# Tuning a nanobody against a carrier domain

The target was a carrier domain-containing protein from Myxococcota: MDATSVNQALKGFITEKLLHGDGADLTDHTPLLEWEIVDSLAMVSLLTFVQKTFGVTIPDAEVSPRNFQSIEALQNLIVNVAQDRPEAADGDTNKGA

The starting nanobody was: QVQLVESGGSLVQPGGSLRLSCAASGRTFGSYDHGWFRQAPGKEREFVAAIRGKSGSTNYADSAKGRFTLSRDNTKNTVYLQMNSLKPDDTAVYYCAAFALSYVGGELEFSMYWGQGTQVTVSS

Predicted starting complex, target first:
Amino acid sequence: MDATSVNQALKGFITEKLLHGDGADLTDHTPLLEWEIVDSLAMVSLLTFVQKTFGVTIPDAEVSPRNFQSIEALQNLIVNVAQDRPEAADGDTNKGA
Amino acid sequence: QVQLVESGGSLVQPGGSLRLSCAASGRTFGSYDHGWFRQAPGKEREFVAAIRGKSGSTNYADSAKGRFTLSRDNTKNTVYLQMNSLKPDDTAVYYCAAFALSYVGGELEFSMYWGQGTQVTVSS
């Protein structure tokens, strides 16, 4: 999972769907929730976008303002969740539990 | 606290129609956004449709566009999902959800409440 690709996809989604093409000033640190760029419906839409684009399902416990406050926070969450599923670990070798 | 009760799930034939209802209880029905999600056996829960509480604007998953219509009745505190042209792939438990992003004690919080689900089965 390439962090640059995740970053570009998130910026693309937010610019197109939430800012209606007006994303020239969008940065990795833009306060998405405080500035109401991302509202509660947009948080849910982002979950769907992430699942379809990256094959990553964000656990309900991780759906939080801390993780959705900026592109950087959400990018890091996505990369971390995807890293828990490398091809070798995706096989779930914990058969005895 | 928000309680959500889904109804209207049934067995229908392919090509048929069905209307799901989600009755919400609580003090601030209009302060919450409402949505429908579904989960087929062995699959993850997926988004179907949502409606913003204040504006009434709607958003649909690609699989629902053109076939499903979301609406709400504020006098009954109820949202509806009208499902047309049903396909076997629409078979799932459908869950109503309510969600909001609000300040609690000066901190921003995300709240999400789920109903118990209603079964939709599309089979001949």

The site centered on the target's helical Ser40, Leu41, Met43 and Val44, with Leu33, Val63 and Pro65 nearby and the acidic Glu34, Asp39 and Asp60 around them. Every structure and binding effect here, however plausible, was computed rather than measured.

Numbering is sequential along each chain, with no antibody scheme. Mutated residues always belong to the nanobody, and their contact partners to the target. Each variant was built on the running best, initially the starting design.

## D33H/Y103D

We began with Asp33 in CDR1, hydrogen-bonded to target Ser40, and Tyr103 in CDR3, which grazed Glu34. The mutant was predicted to bind far less avidly. No reliable complex emerged. Histidine may have disrupted the hydrogen bond, or the new aspartate repelled Glu34.

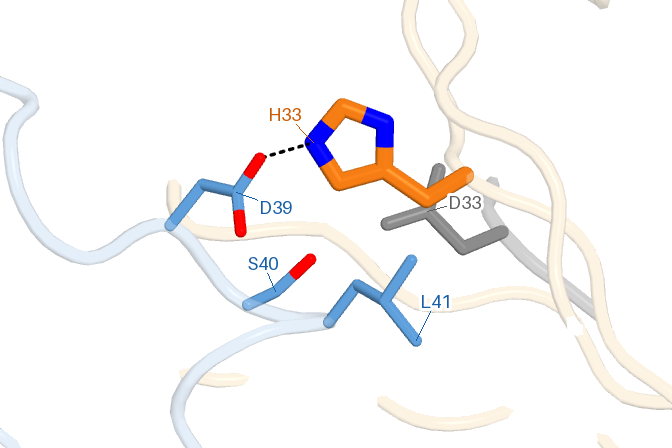
D33H near target Asp39, Ser40 and Leu41, with old side chains gray, new ones orange and target residues blue. In every panel, a dashed line is a polar contact in that particular model; the discussion ignores those that don't recur across predictions.

## L108P/E109L/F110D

In CDR3, Leu108 touched target Leu33 and Pro65, Glu109 brushed Pro65, and Phe110 lay against Ser40, Met43, Val63 and Pro65. On a computational pass, these mutations seemed to hurt binding badly. The pose became uncertain, plausibly because a charge faced a greasy patch while proline constrained the loop.

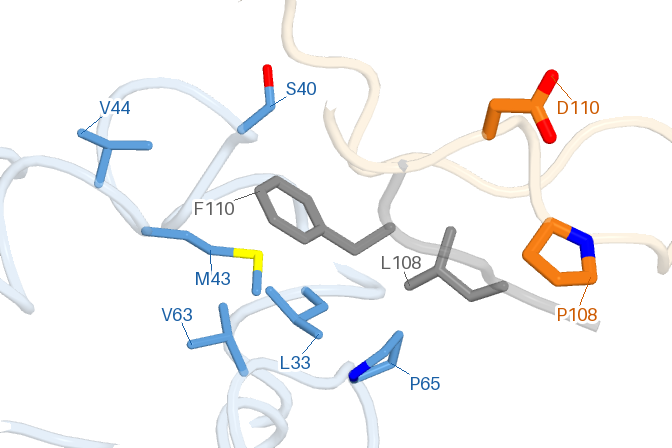
F110D and L108P laid onto the earlier pose, near target Leu33, Met43, Val63 and Pro65.

## H34R/F99W

His34 in CDR1 had no steady partner, while Phe99 in CDR3 contacted target Ser40, Leu41 and Val44. The prediction was a probable wash. Arg34 stayed uninvolved. Trp99 hydrogen-bonded to the Ser40 backbone but left Leu41, perhaps an even trade.

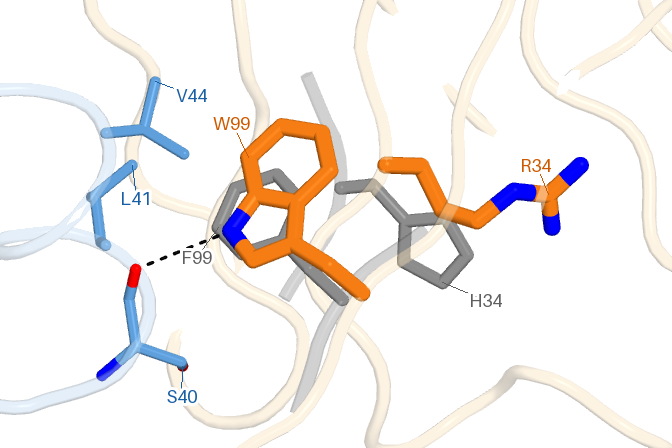
F99W and H34R with target Ser40, Leu41 and Val44.

## F110A/M112N

This variant changed Phe110, on the target's Met43 patch, and CDR3's Met112, which skimmed Val44. Modeling suggested much looser binding. It found no dependable pose, probably because both replacements stripped away hydrophobic surface.

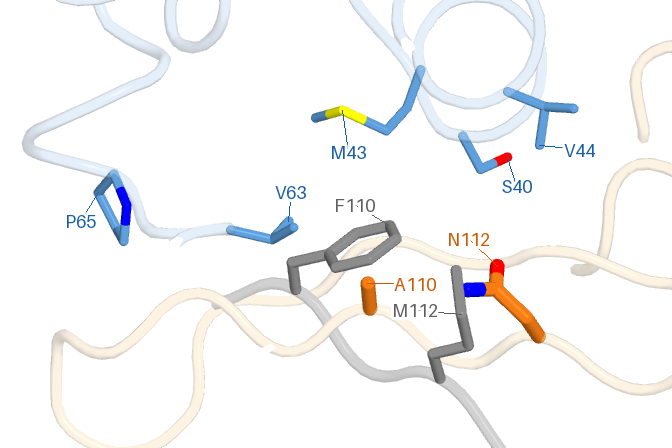
F110A and M112N near target Met43, Val44, Val63 and Pro65.

## G30S/A100S/S102P

Gly30 in CDR1 and Ser102 in CDR3 lacked steady contacts, and Ala100 grazed target Ser40. Checked in silico, this looked like a downgrade. The replacements touched nothing new, but nanobody Phe110 lost Pro65, hinting at altered loop shape.

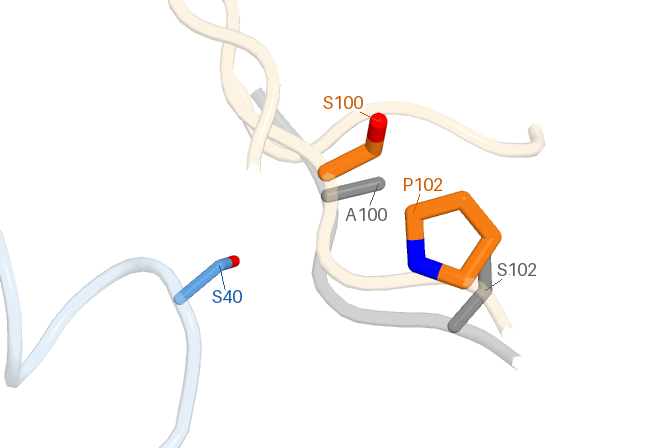
A100S and S102P beside target Ser40.

## D33S/L101F/L108R

Leu101 in CDR3 rested against target Asp39, Ser40 and Met43. It changed along with Asp33, the Ser40 partner, and Leu108, over Leu33 and Pro65. This binder was expected to grip far worse. Its placement was unresolved, though crowding at 101 or charge at 108 could have contributed.

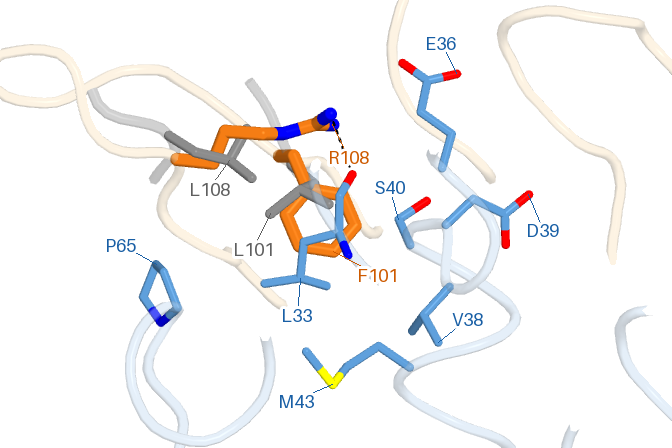
L101F and L108R near target Leu33, Asp39, Met43 and Pro65.

## D33T/A100I/L108Q

Next came Asp33 and Ala100, both at target Ser40, with Leu108 beside Leu33 and Pro65. The mutant was predicted to bind less avidly. Thr33 kept the hydrogen bond and reached Leu41, Ile100 remained marginal, and Gln108 added a hydrogen bond to the Leu33 backbone. However, nanobody Phe99 lost Ser40 and Leu41, which may have outweighed those gains.

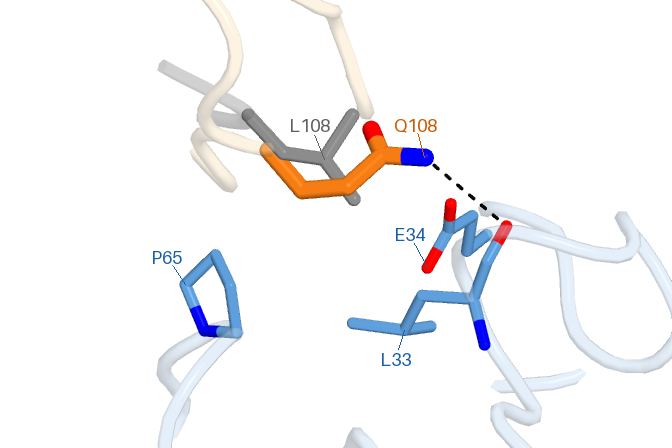
L108Q with target Leu33, Glu34 and Pro65.

## N59Y/Y103W/F110L

Asn59 in CDR2 hydrogen-bonded to target Ser45, Tyr103 grazed Glu34, and Phe110 covered the Met43 patch. The calculation pointed to serious harm to binding. Tyr59 exchanged its hydrogen bond for contact with Leu41, and Trp103 leaned on Glu34. Leu110 kept Val63 and Pro65 but lost Ser40 and Met43, suggesting that leucine could not span the patch.

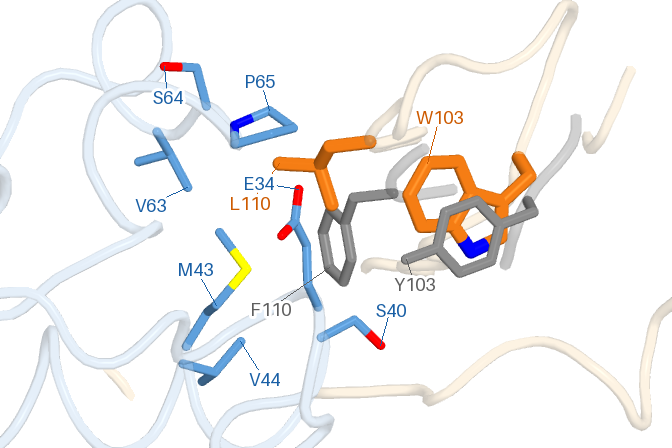
F110L and Y103W near target Glu34, Met43, Val63 and Pro65.

## F99L/L101F/Y103W

Phe99 and Leu101 flanked target Ser40, while Tyr103 lay at the edge, by Glu34. The prediction was a probable major impairment. No trustworthy pose remained. Shrinking one central side chain while enlarging another may have spoiled the fit.

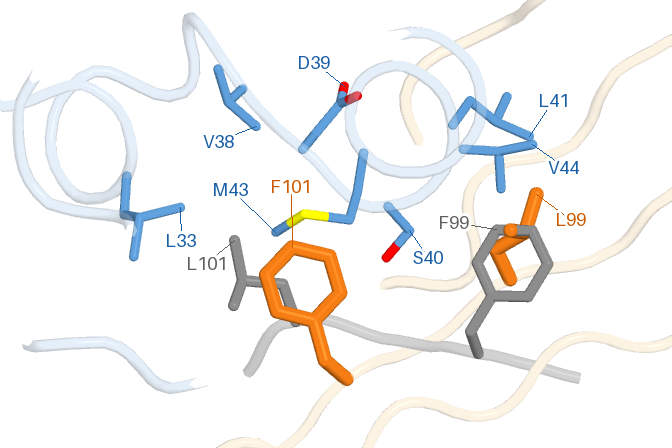
L101F and F99L near target Asp39, Ser40, Met43 and Val44.

## D33Q/E109Y

Here Asp33, bonded to target Ser40, changed with Glu109, which only brushed Pro65. Modeling suggested sharply loosened binding and gave no settled complex. Glutamine may have been too long for that hydrogen bond, although Tyr109 could not be excluded.

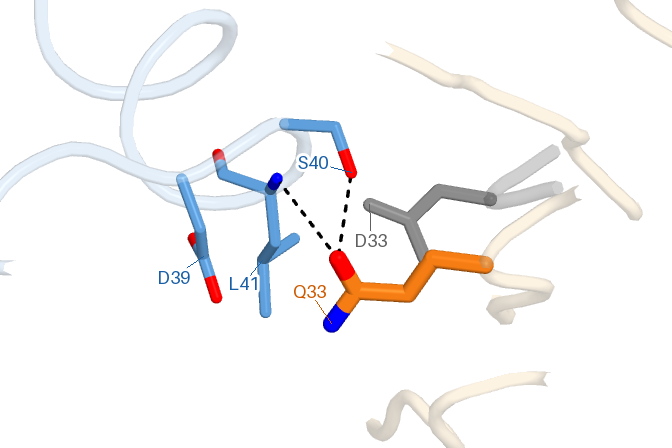
D33Q beside target Asp39, Ser40 and Leu41.

## L101I/L108V

Leu101 touched target Asp39, Ser40 and Met43, and Leu108 touched Leu33 and Pro65. In silico, this looked like a steep downgrade. The pose was uncertain despite conservative chemistry. Perhaps valine fell short of its partners, or branching near the backbone disturbed the loop.

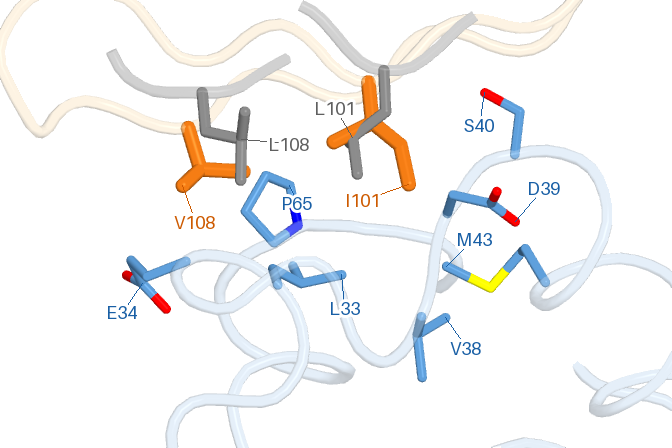
L101I and L108V near target Leu33, Asp39, Met43 and Pro65.

## F99W/M112W

Phe99 sat against target Ser40, Leu41 and Val44, while Met112 skimmed Val44. This binder was expected to grip better, and it became the running best.

Trp99 again hydrogen-bonded to the Ser40 backbone, and Trp112 covered Val44, Leu47 and Val63. Nanobody Arg45 gained a backbone hydrogen bond to Gln51, while Phe110 left Ser40. Since F99W had looked neutral alongside H34R, the larger hydrophobic surface at 112 was a likely contributor, though it was never tested alone.

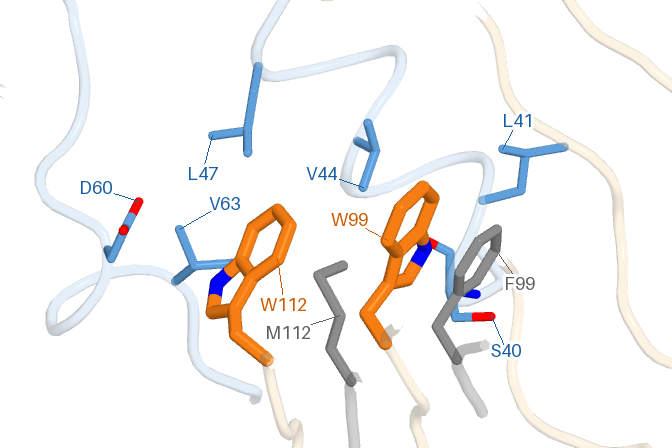
F99W and M112W with target Ser40, Val44, Leu47 and Val63.

## L101I/L108F

We returned to Leu101, against target Asp39, Ser40 and Met43, and Leu108, against Leu33 and Pro65. The mutant was predicted to bind more avidly, and both mutations were carried forward.

Ile101 kept the same partners, and Phe108 added Glu34. Nanobody Phe110 gained Leu33 and Ser64, and Glu44 regained Thr57, although Trp112 left Leu47. The contrast with L101I/L108V suggested that a broad ring suited position 108, but the background had changed too.

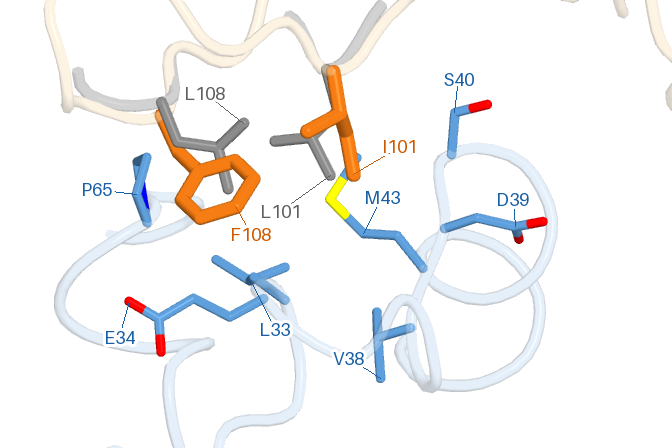
L101I and L108F with target Leu33, Glu34, Met43 and Pro65.

## E109W/F110H

Glu109 still brushed target Pro65, while Phe110 now spanned Leu33, Met43, Val63, Ser64, Pro65 and Phe68. Computationally, the pair seemed very damaging to binding. No reliable pose survived. Histidine kept a ring but was probably too polar for this pocket, and tryptophan's role was unclear.

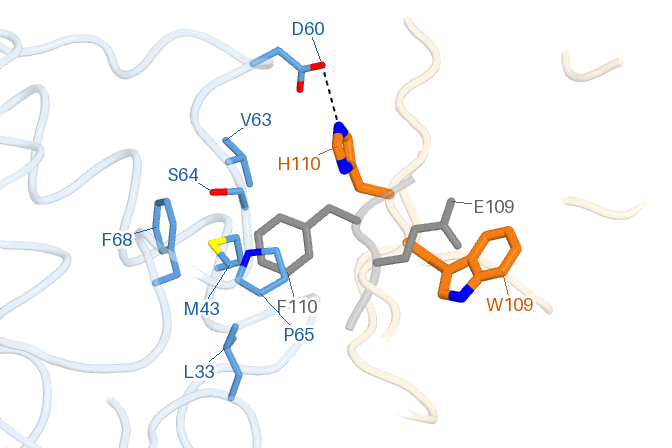
F110H and E109W near target Leu33, Met43, Pro65 and Phe68.

## W99F/I101L/W112L

Trp99 bonded to the target's Ser40 backbone, Ile101 touched Asp39, Ser40 and Met43, and Trp112 covered Met43 and Val44. The prediction was a probable large impairment.

Phe99 recovered Leu41 but lacked the hydrogen bond, Leu101 kept the same partners, and Leu112 made only glancing contacts. Nanobody Arg45 lost its salt bridge to Asp60, and Asp33 its hydrogen bond to the Leu41 backbone. The smaller side chains may have let the whole interface shift.

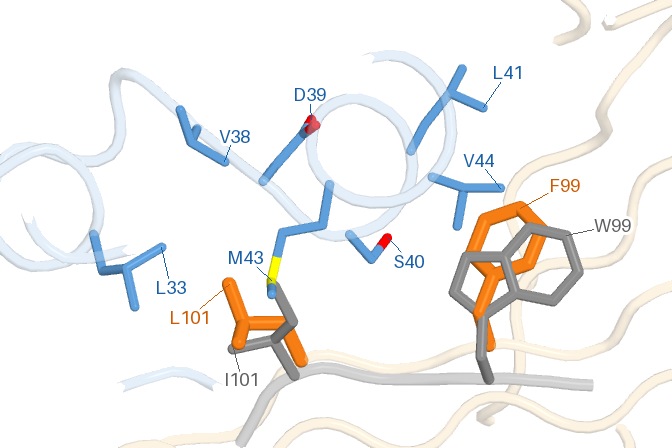
I101L and W99F near target Asp39, Ser40, Leu41 and Val44.

## A100S/I101L/F108L

Ala100 grazed target Ser40, Ile101 adjoined Asp39, Ser40 and Met43, and Phe108 covered Leu33, Glu34 and Pro65. The modeled complex suggested much looser binding. Ser100 and Leu101 kept those partners, but Leu108 lost Glu34. Nanobody Phe110 also lost Leu33 and Ser64, and Phe37 lost Val44. Ile101 and Phe108 may therefore have braced their neighbors, though A100S clouded the comparison.

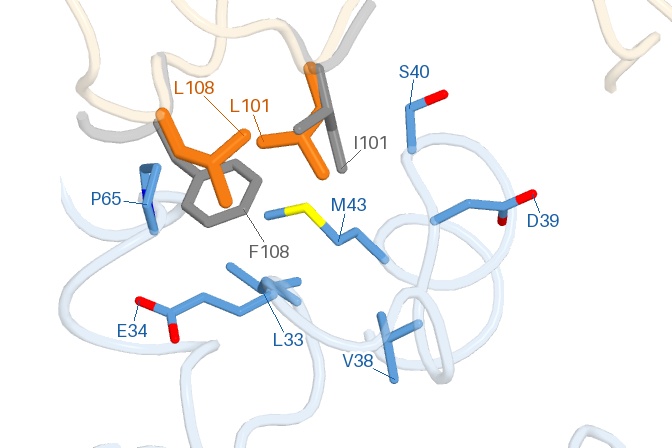
I101L and F108L with target Leu33, Glu34, Met43 and Pro65.

## N59P/F108Y

Asn59 hydrogen-bonded to target Ser45, and Phe108 met Leu33, Glu34 and Pro65. Checked in silico, this looked like a downgrade. Pro59 touched Leu41 instead of Ser45, and Tyr108 lost Glu34. Proline may have strained CDR2, or the added hydroxyl may have displaced the ring.

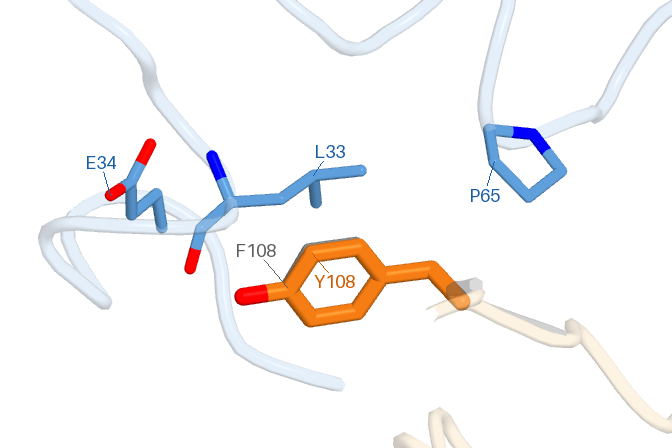
F108Y beside target Leu33, Glu34 and Pro65.

## D33W/Y113D

Asp33 hydrogen-bonded to target Ser40 and the Leu41 backbone, whereas Tyr113 in CDR3 had no steady partner. This binder was expected to grip far worse. Its pose was unresolved, plausibly because bulky tryptophan could not replace a compact hydrogen-bond acceptor.

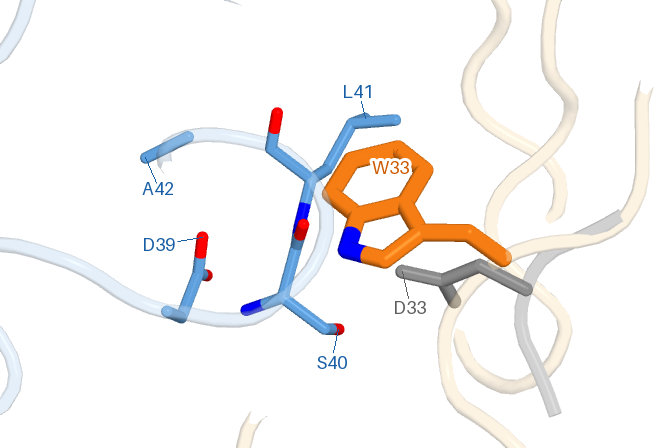
D33W laid onto the earlier pose, near target Asp39, Ser40 and Leu41.

## N59L/Y103K/E109K

Asn59 bonded to target Ser45, Tyr103 now lacked a steady contact, and Glu109 brushed Pro65. The mutant was predicted to bind more avidly and became the running best.

Leu59 nestled against Leu41 and Ser45, Lys103 formed a salt bridge with Glu34, and Lys109 remained peripheral. Added hydrophobic contact and positive charge near an acidic surface could both have helped, but no mutation was isolated.

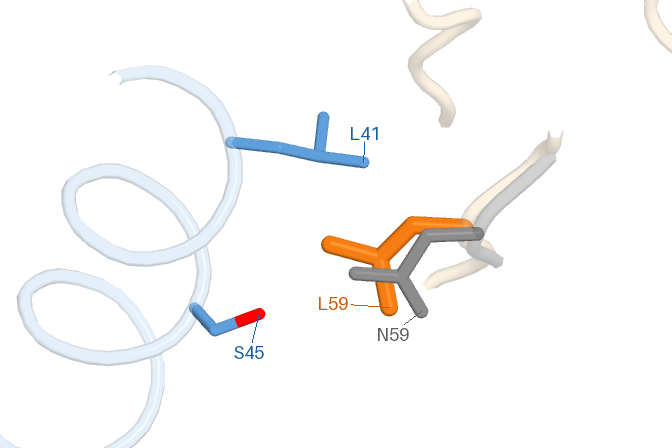
N59L with target Leu41 and Ser45.

## What this target wants from a binder

The best design carried N59L/F99W/L101I/Y103K/L108F/E109K/M112W. It had a confidently modeled interface and was predicted to bind far better than the start: QVQLVESGGSLVQPGGSLRLSCAASGRTFGSYDHGWFRQAPGKEREFVAAIRGKSGSTLYADSAKGRFTLSRDNTKNTVYLQMNSLKPDDTAVYYCAAWAISKVGGEFKFSWYWGQGTQVTVSS

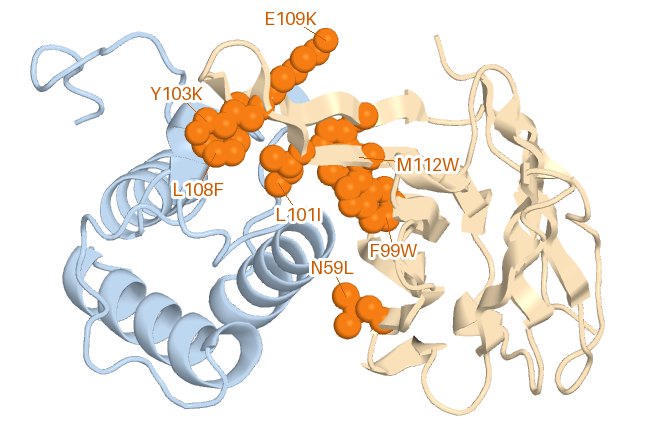
The final complex, target pale blue and nanobody pale orange, with side chains that differ from the start as orange spheres.

The predictions favored a broad hydrophobic CDR3 face: Phe108 and Phe110 around target Leu33 and Pro65, Ile101 against Met43, and Trp99 and Trp112 over Val44, with Trp99 also bonding to the Ser40 backbone. Nanobody Phe37, Phe47 and Leu59 extended the cover over target Val44 and Leu41.

Around that core, they favored compact Asp33 for hydrogen bonds at target Ser40 and Leu41, and complementary charges. Nanobody Arg52, Arg45, Lys103 and Asp62 paired with target Asp39, Asp60, Glu34 and Lys52, respectively, although only position 103 among these was varied.

The predictions disfavored replacing the nanobody's Asp33 or Phe110, putting small or polar residues at 108 or 112, using phenylalanine at 101, and introducing prolines into the binding loops. Because mutations always came in groups, these preferences were inferred from combinations.